# Tuning a nanobody against a bacterial pyrophosphokinase

The target, bacterial 2-amino-4-hydroxy-6-hydroxymethyldihydropteridine pyrophosphokinase: MRLHFGQDTPRAGVSRAPLQYILGLGSNLGDRSALLGQAISQLRSLTGVRIMAISEAIDTDPVGYADQSNFLNLCLAIICDLTPDELLTETAKIEGSLGRERSVNRNGPRTLDIDLLFYEGGAWSSPTVTLPHPRWSSRGFVVIPLSNLLQDPVLAKHPAWTSLAAEVRSLSLGGQGLRAWQGPTPWSKTP

The starting nanobody, numbered sequentially along its chain: QVKLQESGGGLVQPGGSLRLSCASSVPISRFIAMGWYRQAPGKQRELVAGIYLDGVTNYADSVKGRFTISRDDAKNTVFLQMNSLTTEDTAVYYCNAIEYGIDGREEYWGQGTQVTVSS

The complexes described here are computer models, and every binding outcome is a prediction drawn from them rather than a measurement.

## 1. Positions 54 and 100

What happens when the binder has glutamate in place of Asp54 in CDR2 and phenylalanine in place of Tyr100 in CDR3?

Prediction: The mutant ranks far lower than the starting design, with no reliable pose. Asp54 forms a salt bridge with target Lys93, and Tyr100 hydrogen-bonds to target Glu95. Glutamate's extra length or phenylalanine's missing hydroxyl could upset these pairings. The starting design remains the parent sequence, on which mutants are built until one outranks it.

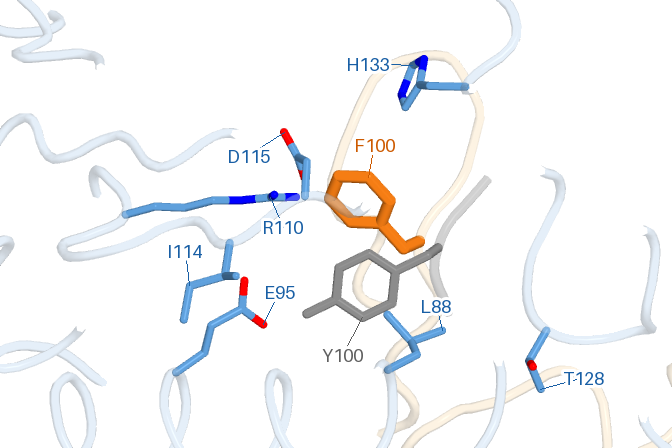
Phenylalanine (orange) in place of Tyr100 (gray), overlaid on the parent's pose near target Leu88 and Glu95 (blue). Dashes in these pictures mark polar contacts in a single prediction; a bond that most other predictions lack is treated as absent in the text.

## 2. Positions 29, 52 and 105

How does the binder fare with alanine in place of Ser29 in CDR1, histidine in place of Tyr52 in CDR2 and isoleucine in place of Arg105 in CDR3?

Prediction: These swaps are predicted to destabilize the complex greatly, leaving its geometry uncertain. Ser29 is peripheral, but Tyr52 rests against target Ala92 and Lys93, and histidine offers less surface. Isoleucine cannot reproduce Arg105's salt bridge to target Glu95.

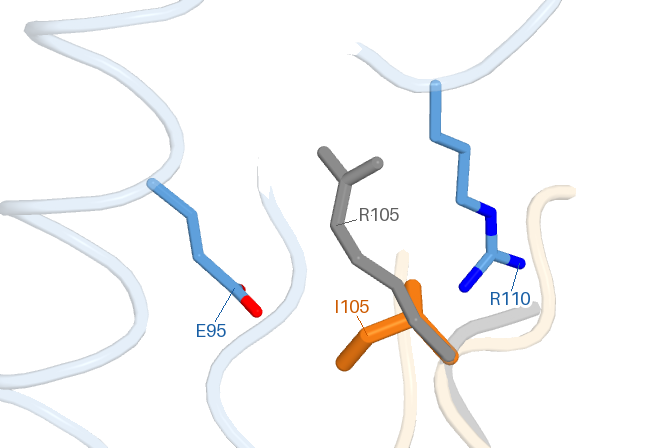
Isoleucine in place of Arg105, overlaid near target Glu95 and Arg110.

## 3. Positions 30 and 53

What about asparagine in place of Arg30 in CDR1 and serine in place of Leu53 in CDR2?

Prediction: The pair ranks far lower and cannot be placed reliably. Arg30 only grazes target Pro127 and Thr128, as Leu53 does target Thr89 and Thr128. Such faint contacts do not explain the drop.

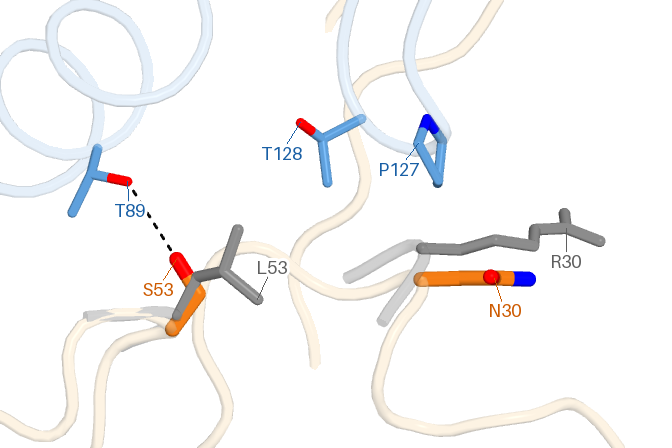
Asparagine in place of Arg30 and serine in place of Leu53, with target Thr89, Pro127 and Thr128.

## 4. Positions 30 and 100

What follows from tyrosine in place of Arg30 and tryptophan in place of Tyr100?

Prediction: Strong destabilization is predicted, without a clear binding mode. Tyr100 lies against target Leu88 while bonding to target Glu95. Tryptophan may be too broad for that spot, although the swap at 30 could also contribute.

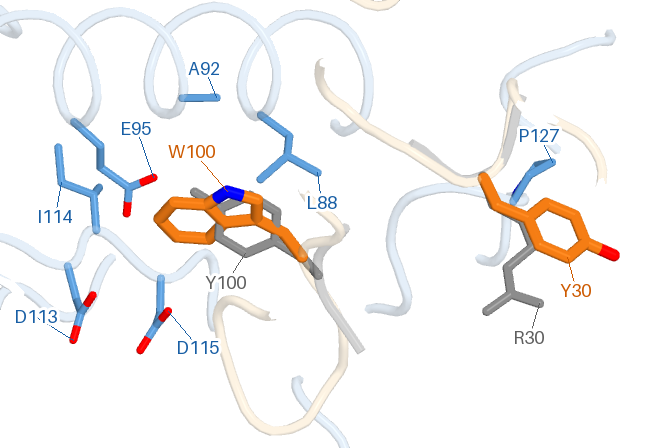
Tyrosine in place of Arg30 and tryptophan in place of Tyr100, overlaid near target Leu88, Glu95 and Pro127.

## 5. Positions 53 and 56

How does CDR2 respond to isoleucine in place of Leu53 and glutamate in place of Val56?

Prediction: The mutant ranks higher and becomes the parent sequence. Val56 simply leans on Lys93, in a target helix; Glu56 keeps that contact and adds a salt bridge. Ile53 skims target Thr89 and Thr128 just as leucine does. The new charge pair is therefore the likelier cause, though neither swap is tested alone.

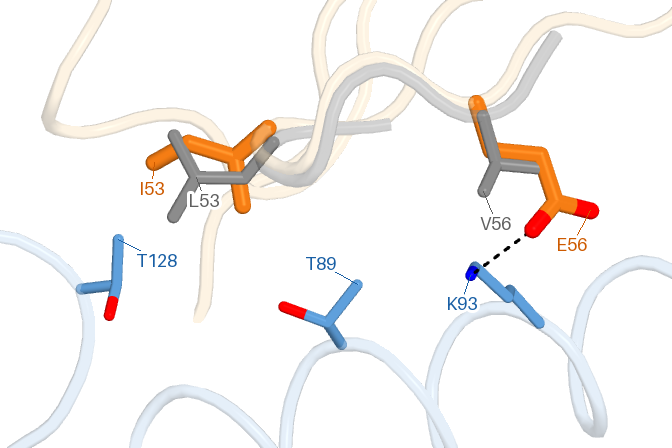
Isoleucine in place of Leu53 and glutamate in place of Val56, with target Thr89, Lys93 and Thr128.

## 6. Positions 52, 54 and 58

What if CDR2 takes glutamine in place of Tyr52, tyrosine in place of Asp54 and glutamine in place of Asn58?

Prediction: It ranks far below the parent sequence, and its placement is unresolved. Asn58 has no lasting target contact. The other swaps remove a ring and a negative charge beside target Lys93, plausibly costing both packing and attraction.

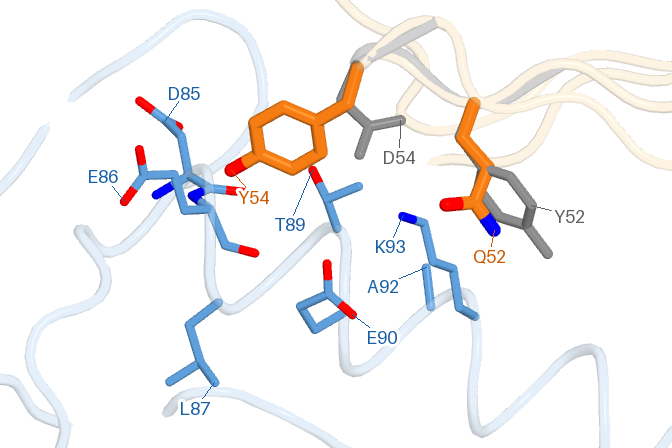
Glutamine in place of Tyr52 and tyrosine in place of Asp54, overlaid near target Thr89, Ala92 and Lys93.

## 7. Positions 30, 54 and 100

Where does a mutant rank with lysine in place of Arg30, tyrosine in place of Asp54 and glutamine in place of Tyr100?

Prediction: Far lower, with no trustworthy pose. Position 30 stays positive, but 54 can no longer form a salt bridge with target Lys93. Glutamine can hydrogen-bond, yet may lack Tyr100's reach across target Leu88 and Glu95.

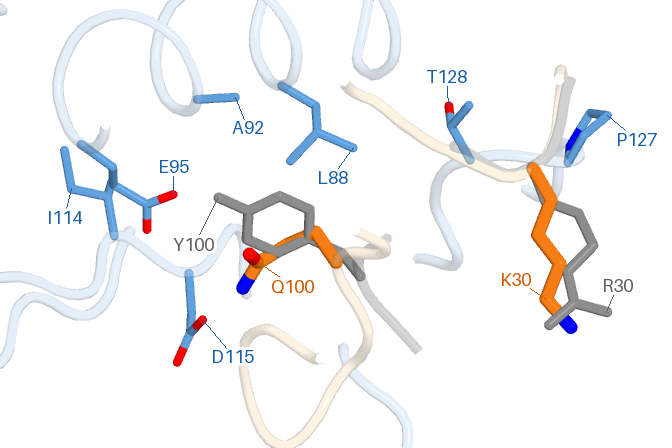
Lysine in place of Arg30 and glutamine in place of Tyr100, overlaid near target Leu88, Glu95 and Thr128.

## 8. Positions 29 and 54

What comes of histidine in place of Ser29 and serine in place of Asp54?

Prediction: The pair is predicted to destabilize the complex sharply. His29 gains packing against target Pro127, but Ser54 loses the salt bridge to target Lys93 and hardly reaches Thr89. The binder's Glu56 also stops packing against that lysine and sits near the target's like-charged Glu90. These changes seem to outweigh the added contacts.

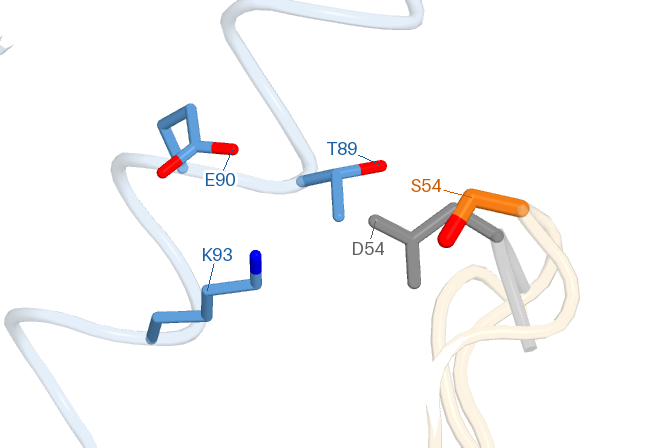
Serine in place of Asp54, with target Thr89, Glu90 and Lys93.

## 9. Positions 32, 103 and 105

What is the effect of threonine in place of Ile32 in CDR1, with glutamate in place of Asp103 and isoleucine in place of Arg105 in CDR3?

Prediction: The ranking falls steeply, and no dependable pose emerges. Ile32 nestles against target Leu88, Thr89, Ala92 and Thr128, a patch that smaller, more polar threonine may fill poorly. Glutamate keeps the charge that pairs with target Arg135, but isoleucine removes the one facing target Glu95.

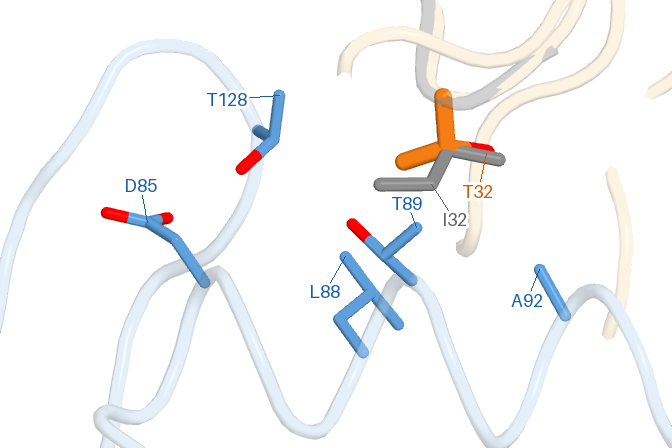
Threonine in place of Ile32, overlaid near target Leu88, Thr89, Ala92 and Thr128.

## 10. Positions 52, 102 and 107

How about serine in place of Tyr52, plus valine in place of Ile102 and aspartate in place of Glu107 in CDR3?

Prediction: This mutant ranks much lower, its orientation unclear. Each side chain shrinks. Glu107 scarcely meets the target, so lost packing seems likelier to matter: Tyr52 against target Ala92 and Lys93, or Ile102 against target Pro134 and Arg135.

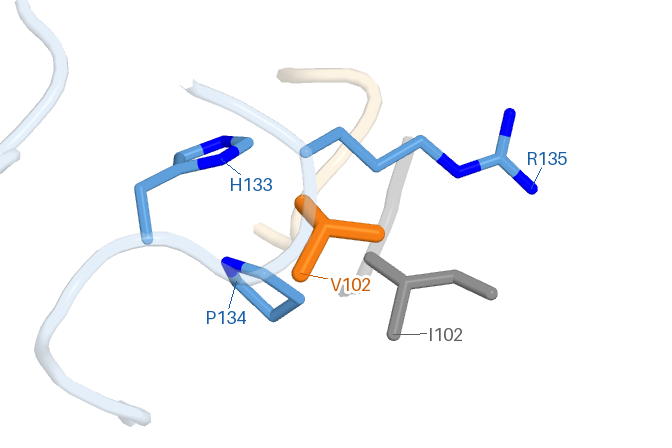
Valine in place of Ile102, overlaid near target His133, Pro134 and Arg135.

## 11. Positions 100, 103 and 104

What if CDR3 takes lysine in place of Tyr100, tyrosine in place of Asp103 and tryptophan in place of Gly104?

Prediction: Together the swaps are predicted to stabilize the complex greatly, and this becomes the parent sequence. Lys100 keeps tyrosine's packing against target Leu88 and Glu95, forms a salt bridge with that glutamate, and hydrogen-bonds to target Thr91 and the Ile114 backbone. A long chain with a positive tip appears to suit this cluster of oxygens.

Whereas Gly104 only brushes the target, Trp104 spreads its rings over target Asp115, Leu117, His133, Arg135, Arg139 and Val142. Tyr103 trades a salt bridge with target Arg135 for packing against it.

The pose also shifts. The binder's Gly101 makes a backbone-to-backbone hydrogen bond with target Thr130, its Ile102 leaves target Pro134 for Thr128 and Val129, and its Ile32 lets go of target Thr128. No single swap can be given the credit.

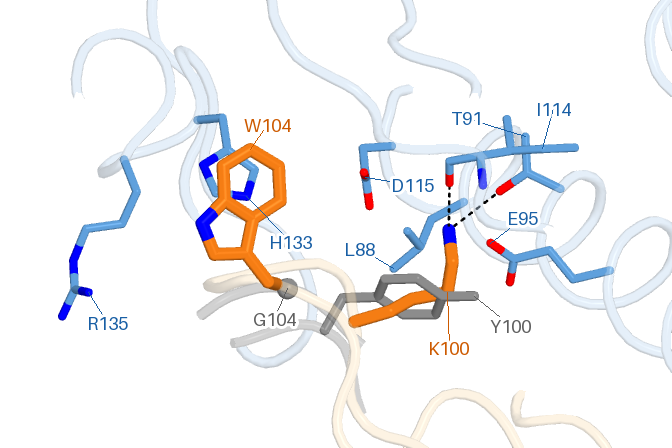
Lysine in place of Tyr100 and tryptophan in place of Gly104, with target Thr91, Glu95, Ile114, His133 and Arg135.

## 12. Positions 30, 102 and 106

What results from glutamine in place of Arg30, valine in place of Ile102 and asparagine in place of CDR3's Glu106?

Prediction: The mutant ranks far lower. Neither Gln30 nor Asn106 holds a target contact. In a shifted pose, Val102 meets target Leu116 instead of Thr128 and Val129, and the binder's Tyr103 leaves target Arg135. The hydrogen bonds to the target backbone at Ile114 and Thr130 vanish, suggesting that Ile102 helps keep CDR3 aligned.

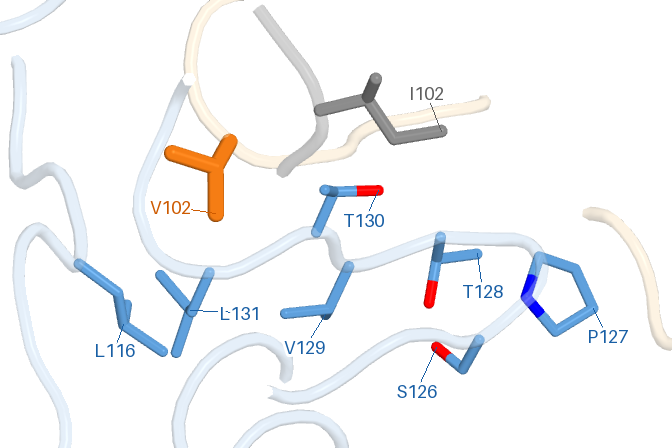
Valine in place of Ile102, with target Leu116, Thr128, Val129 and Thr130.

## 13. Positions 53 and 103

How do tyrosine in place of Ile53 and asparagine in place of Tyr103 affect the complex?

Prediction: They are predicted to destabilize it severely, leaving the pose in doubt. Asparagine lacks the broad ring that Tyr103 lays against target Arg135. Added bulk at 53, near target Thr89, might also interfere.

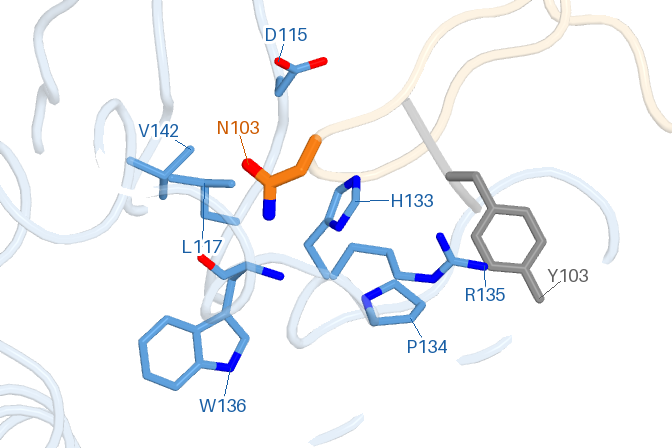
Asparagine in place of Tyr103, overlaid near target His133, Pro134 and Arg135.

## 14. Positions 52, 53 and 105

What happens with glutamate in place of Tyr52, leucine in place of Ile53 and valine in place of Arg105?

Prediction: The design ranks far lower and finds no settled orientation. Leucine merely restores the starting residue. More probable causes are losing Tyr52's ring against target Ala92 and Lys93, or Arg105's bridge to target Glu95, even though valine removes a positive charge near target Arg102 and Arg110.

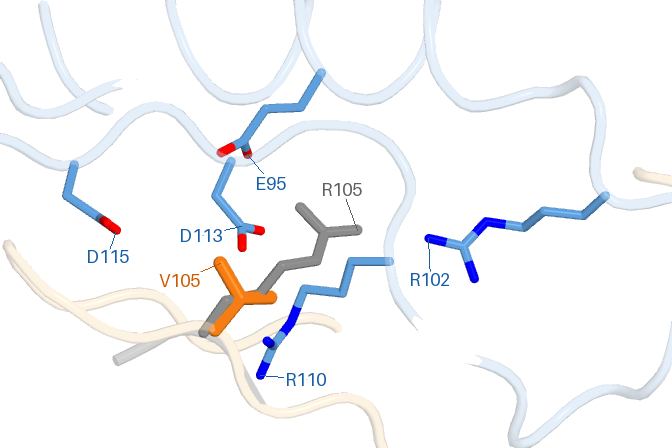
Valine in place of Arg105, overlaid near target Glu95, Arg102 and Arg110.

## 15. Positions 30, 100 and 102

Where do aspartate in place of Arg30, tyrosine in place of Lys100 and leucine in place of Ile102 leave the binder?

Prediction: Far below the parent sequence, without a credible pose. Tyrosine, accommodated earlier, cannot supply lysine's salt bridge to target Glu95. Leucine's different branching may fit target Thr128 and Val129 less well, and the charge reversal at 30 could contribute.

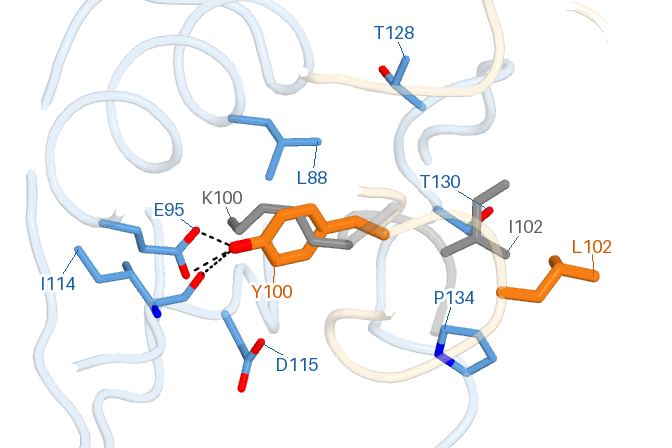
Tyrosine in place of Lys100 and leucine in place of Ile102, with target Glu95, Ile114 and Thr128.

## 16. Positions 54 and 100

What about arginine in place of Asp54 alongside tyrosine in place of Lys100?

Prediction: A large loss of stability is predicted, and the arrangement is uncertain. The swaps remove charged partners for target Lys93 and Glu95, respectively. Arginine might attract target Glu90, but could also repel Lys93.

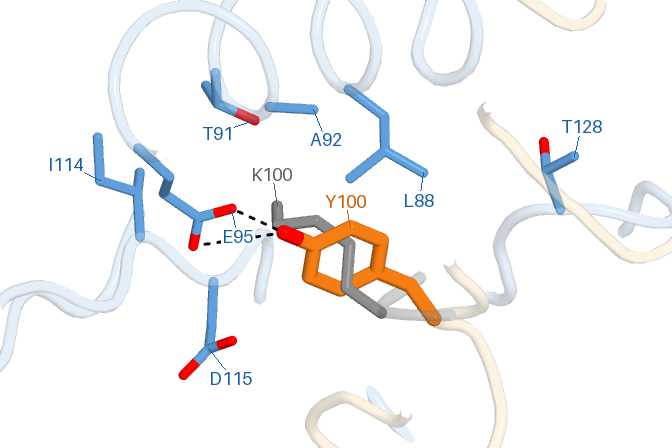
Tyrosine in place of Lys100, with target Leu88, Thr91, Glu95 and Ile114.

## 17. Positions 30, 52 and 53

How does the binder fare with glycine in place of Arg30, lysine in place of Tyr52 and threonine in place of Ile53?

Prediction: It ranks much lower and cannot be positioned with confidence. Arg30 and Ile53 make only glancing contacts. Lysine at 52 exchanges a ring for a positive charge near target Lys93, a plausible mismatch.

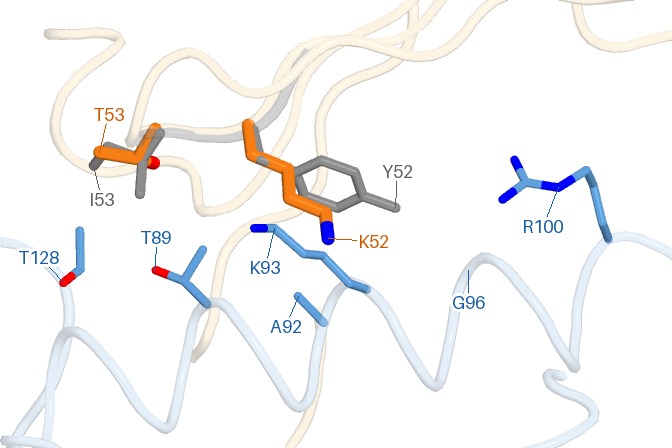
Lysine in place of Tyr52 and threonine in place of Ile53, overlaid near target Thr89, Ala92 and Lys93.

## 18. Positions 30 and 101

What follows from tyrosine in place of Arg30 and methionine in place of CDR3's Gly101?

Prediction: The swaps are predicted to destabilize the complex heavily, with no well-defined pose. Gly101 bonds backbone to backbone with target Thr130, an approach that a side chain might obstruct. Tyrosine at 30 also appears in low-ranking mutant 4, so methionine cannot be singled out.

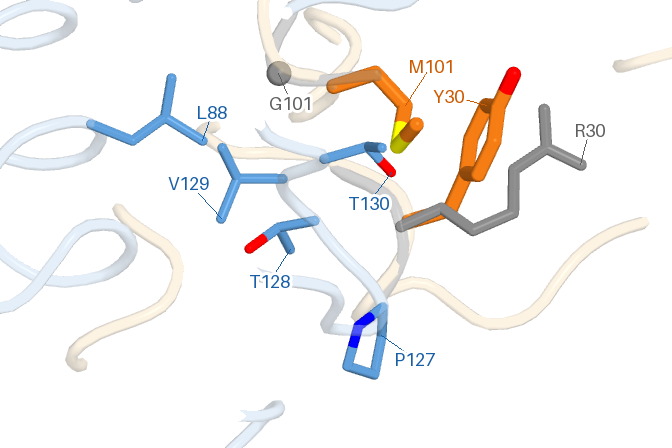
Tyrosine in place of Arg30 and methionine in place of Gly101, with target Pro127, Thr128 and Thr130.

## What this target wants

The best design is mutant 11, which carries Ile53, Glu56, Lys100, Tyr103 and Trp104. It ranks far higher than the start, and its interface is modelled with confidence.

Its sequence: QVKLQESGGGLVQPGGSLRLSCASSVPISRFIAMGWYRQAPGKQRELVAGIYIDGETNYADSVKGRFTISRDDAKNTVFLQMNSLTTEDTAVYYCNAIEKGIYWREEYWGQGTQVTVSS

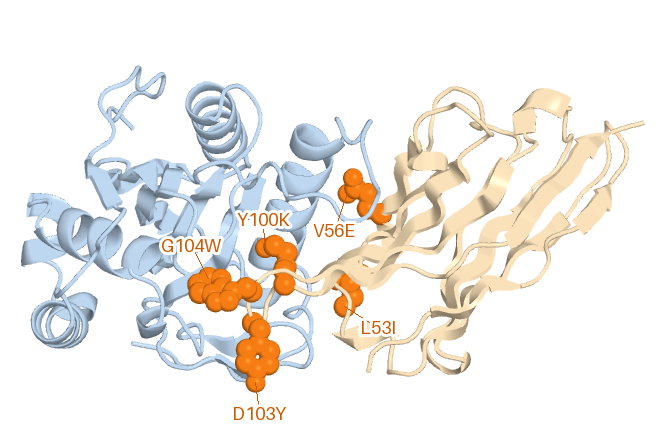
The final complex, with the target pale blue, the binder pale orange and side chains that differ from the start as orange spheres.

Because the swaps always come in groups, preferences at single positions are inferences. Along the target helix from Leu88 to Glu95, the predictions favor packing combined with complementary charge. The binder supplies a hydrophobic Ile32, an aromatic Tyr52, acids at 54 and 56 for target Lys93, and Lys100 and Arg105 for target Glu95.

Elsewhere in CDR3, they favor glycine at 101 against the backbone of target Thr130, isoleucine at 102 against target Thr128 and Val129, and aromatic rings at 103 and 104 around target Arg135, with tryptophan extending to target Leu117 and Val142.

The predictions disfavor mutants that remove these charge pairs, shrink the side chains at 32, 52 or 102, or add bulk at 101. Even conservative swaps, such as valine for Ile102 or glutamate for Asp54, appear only in mutants that rank far lower.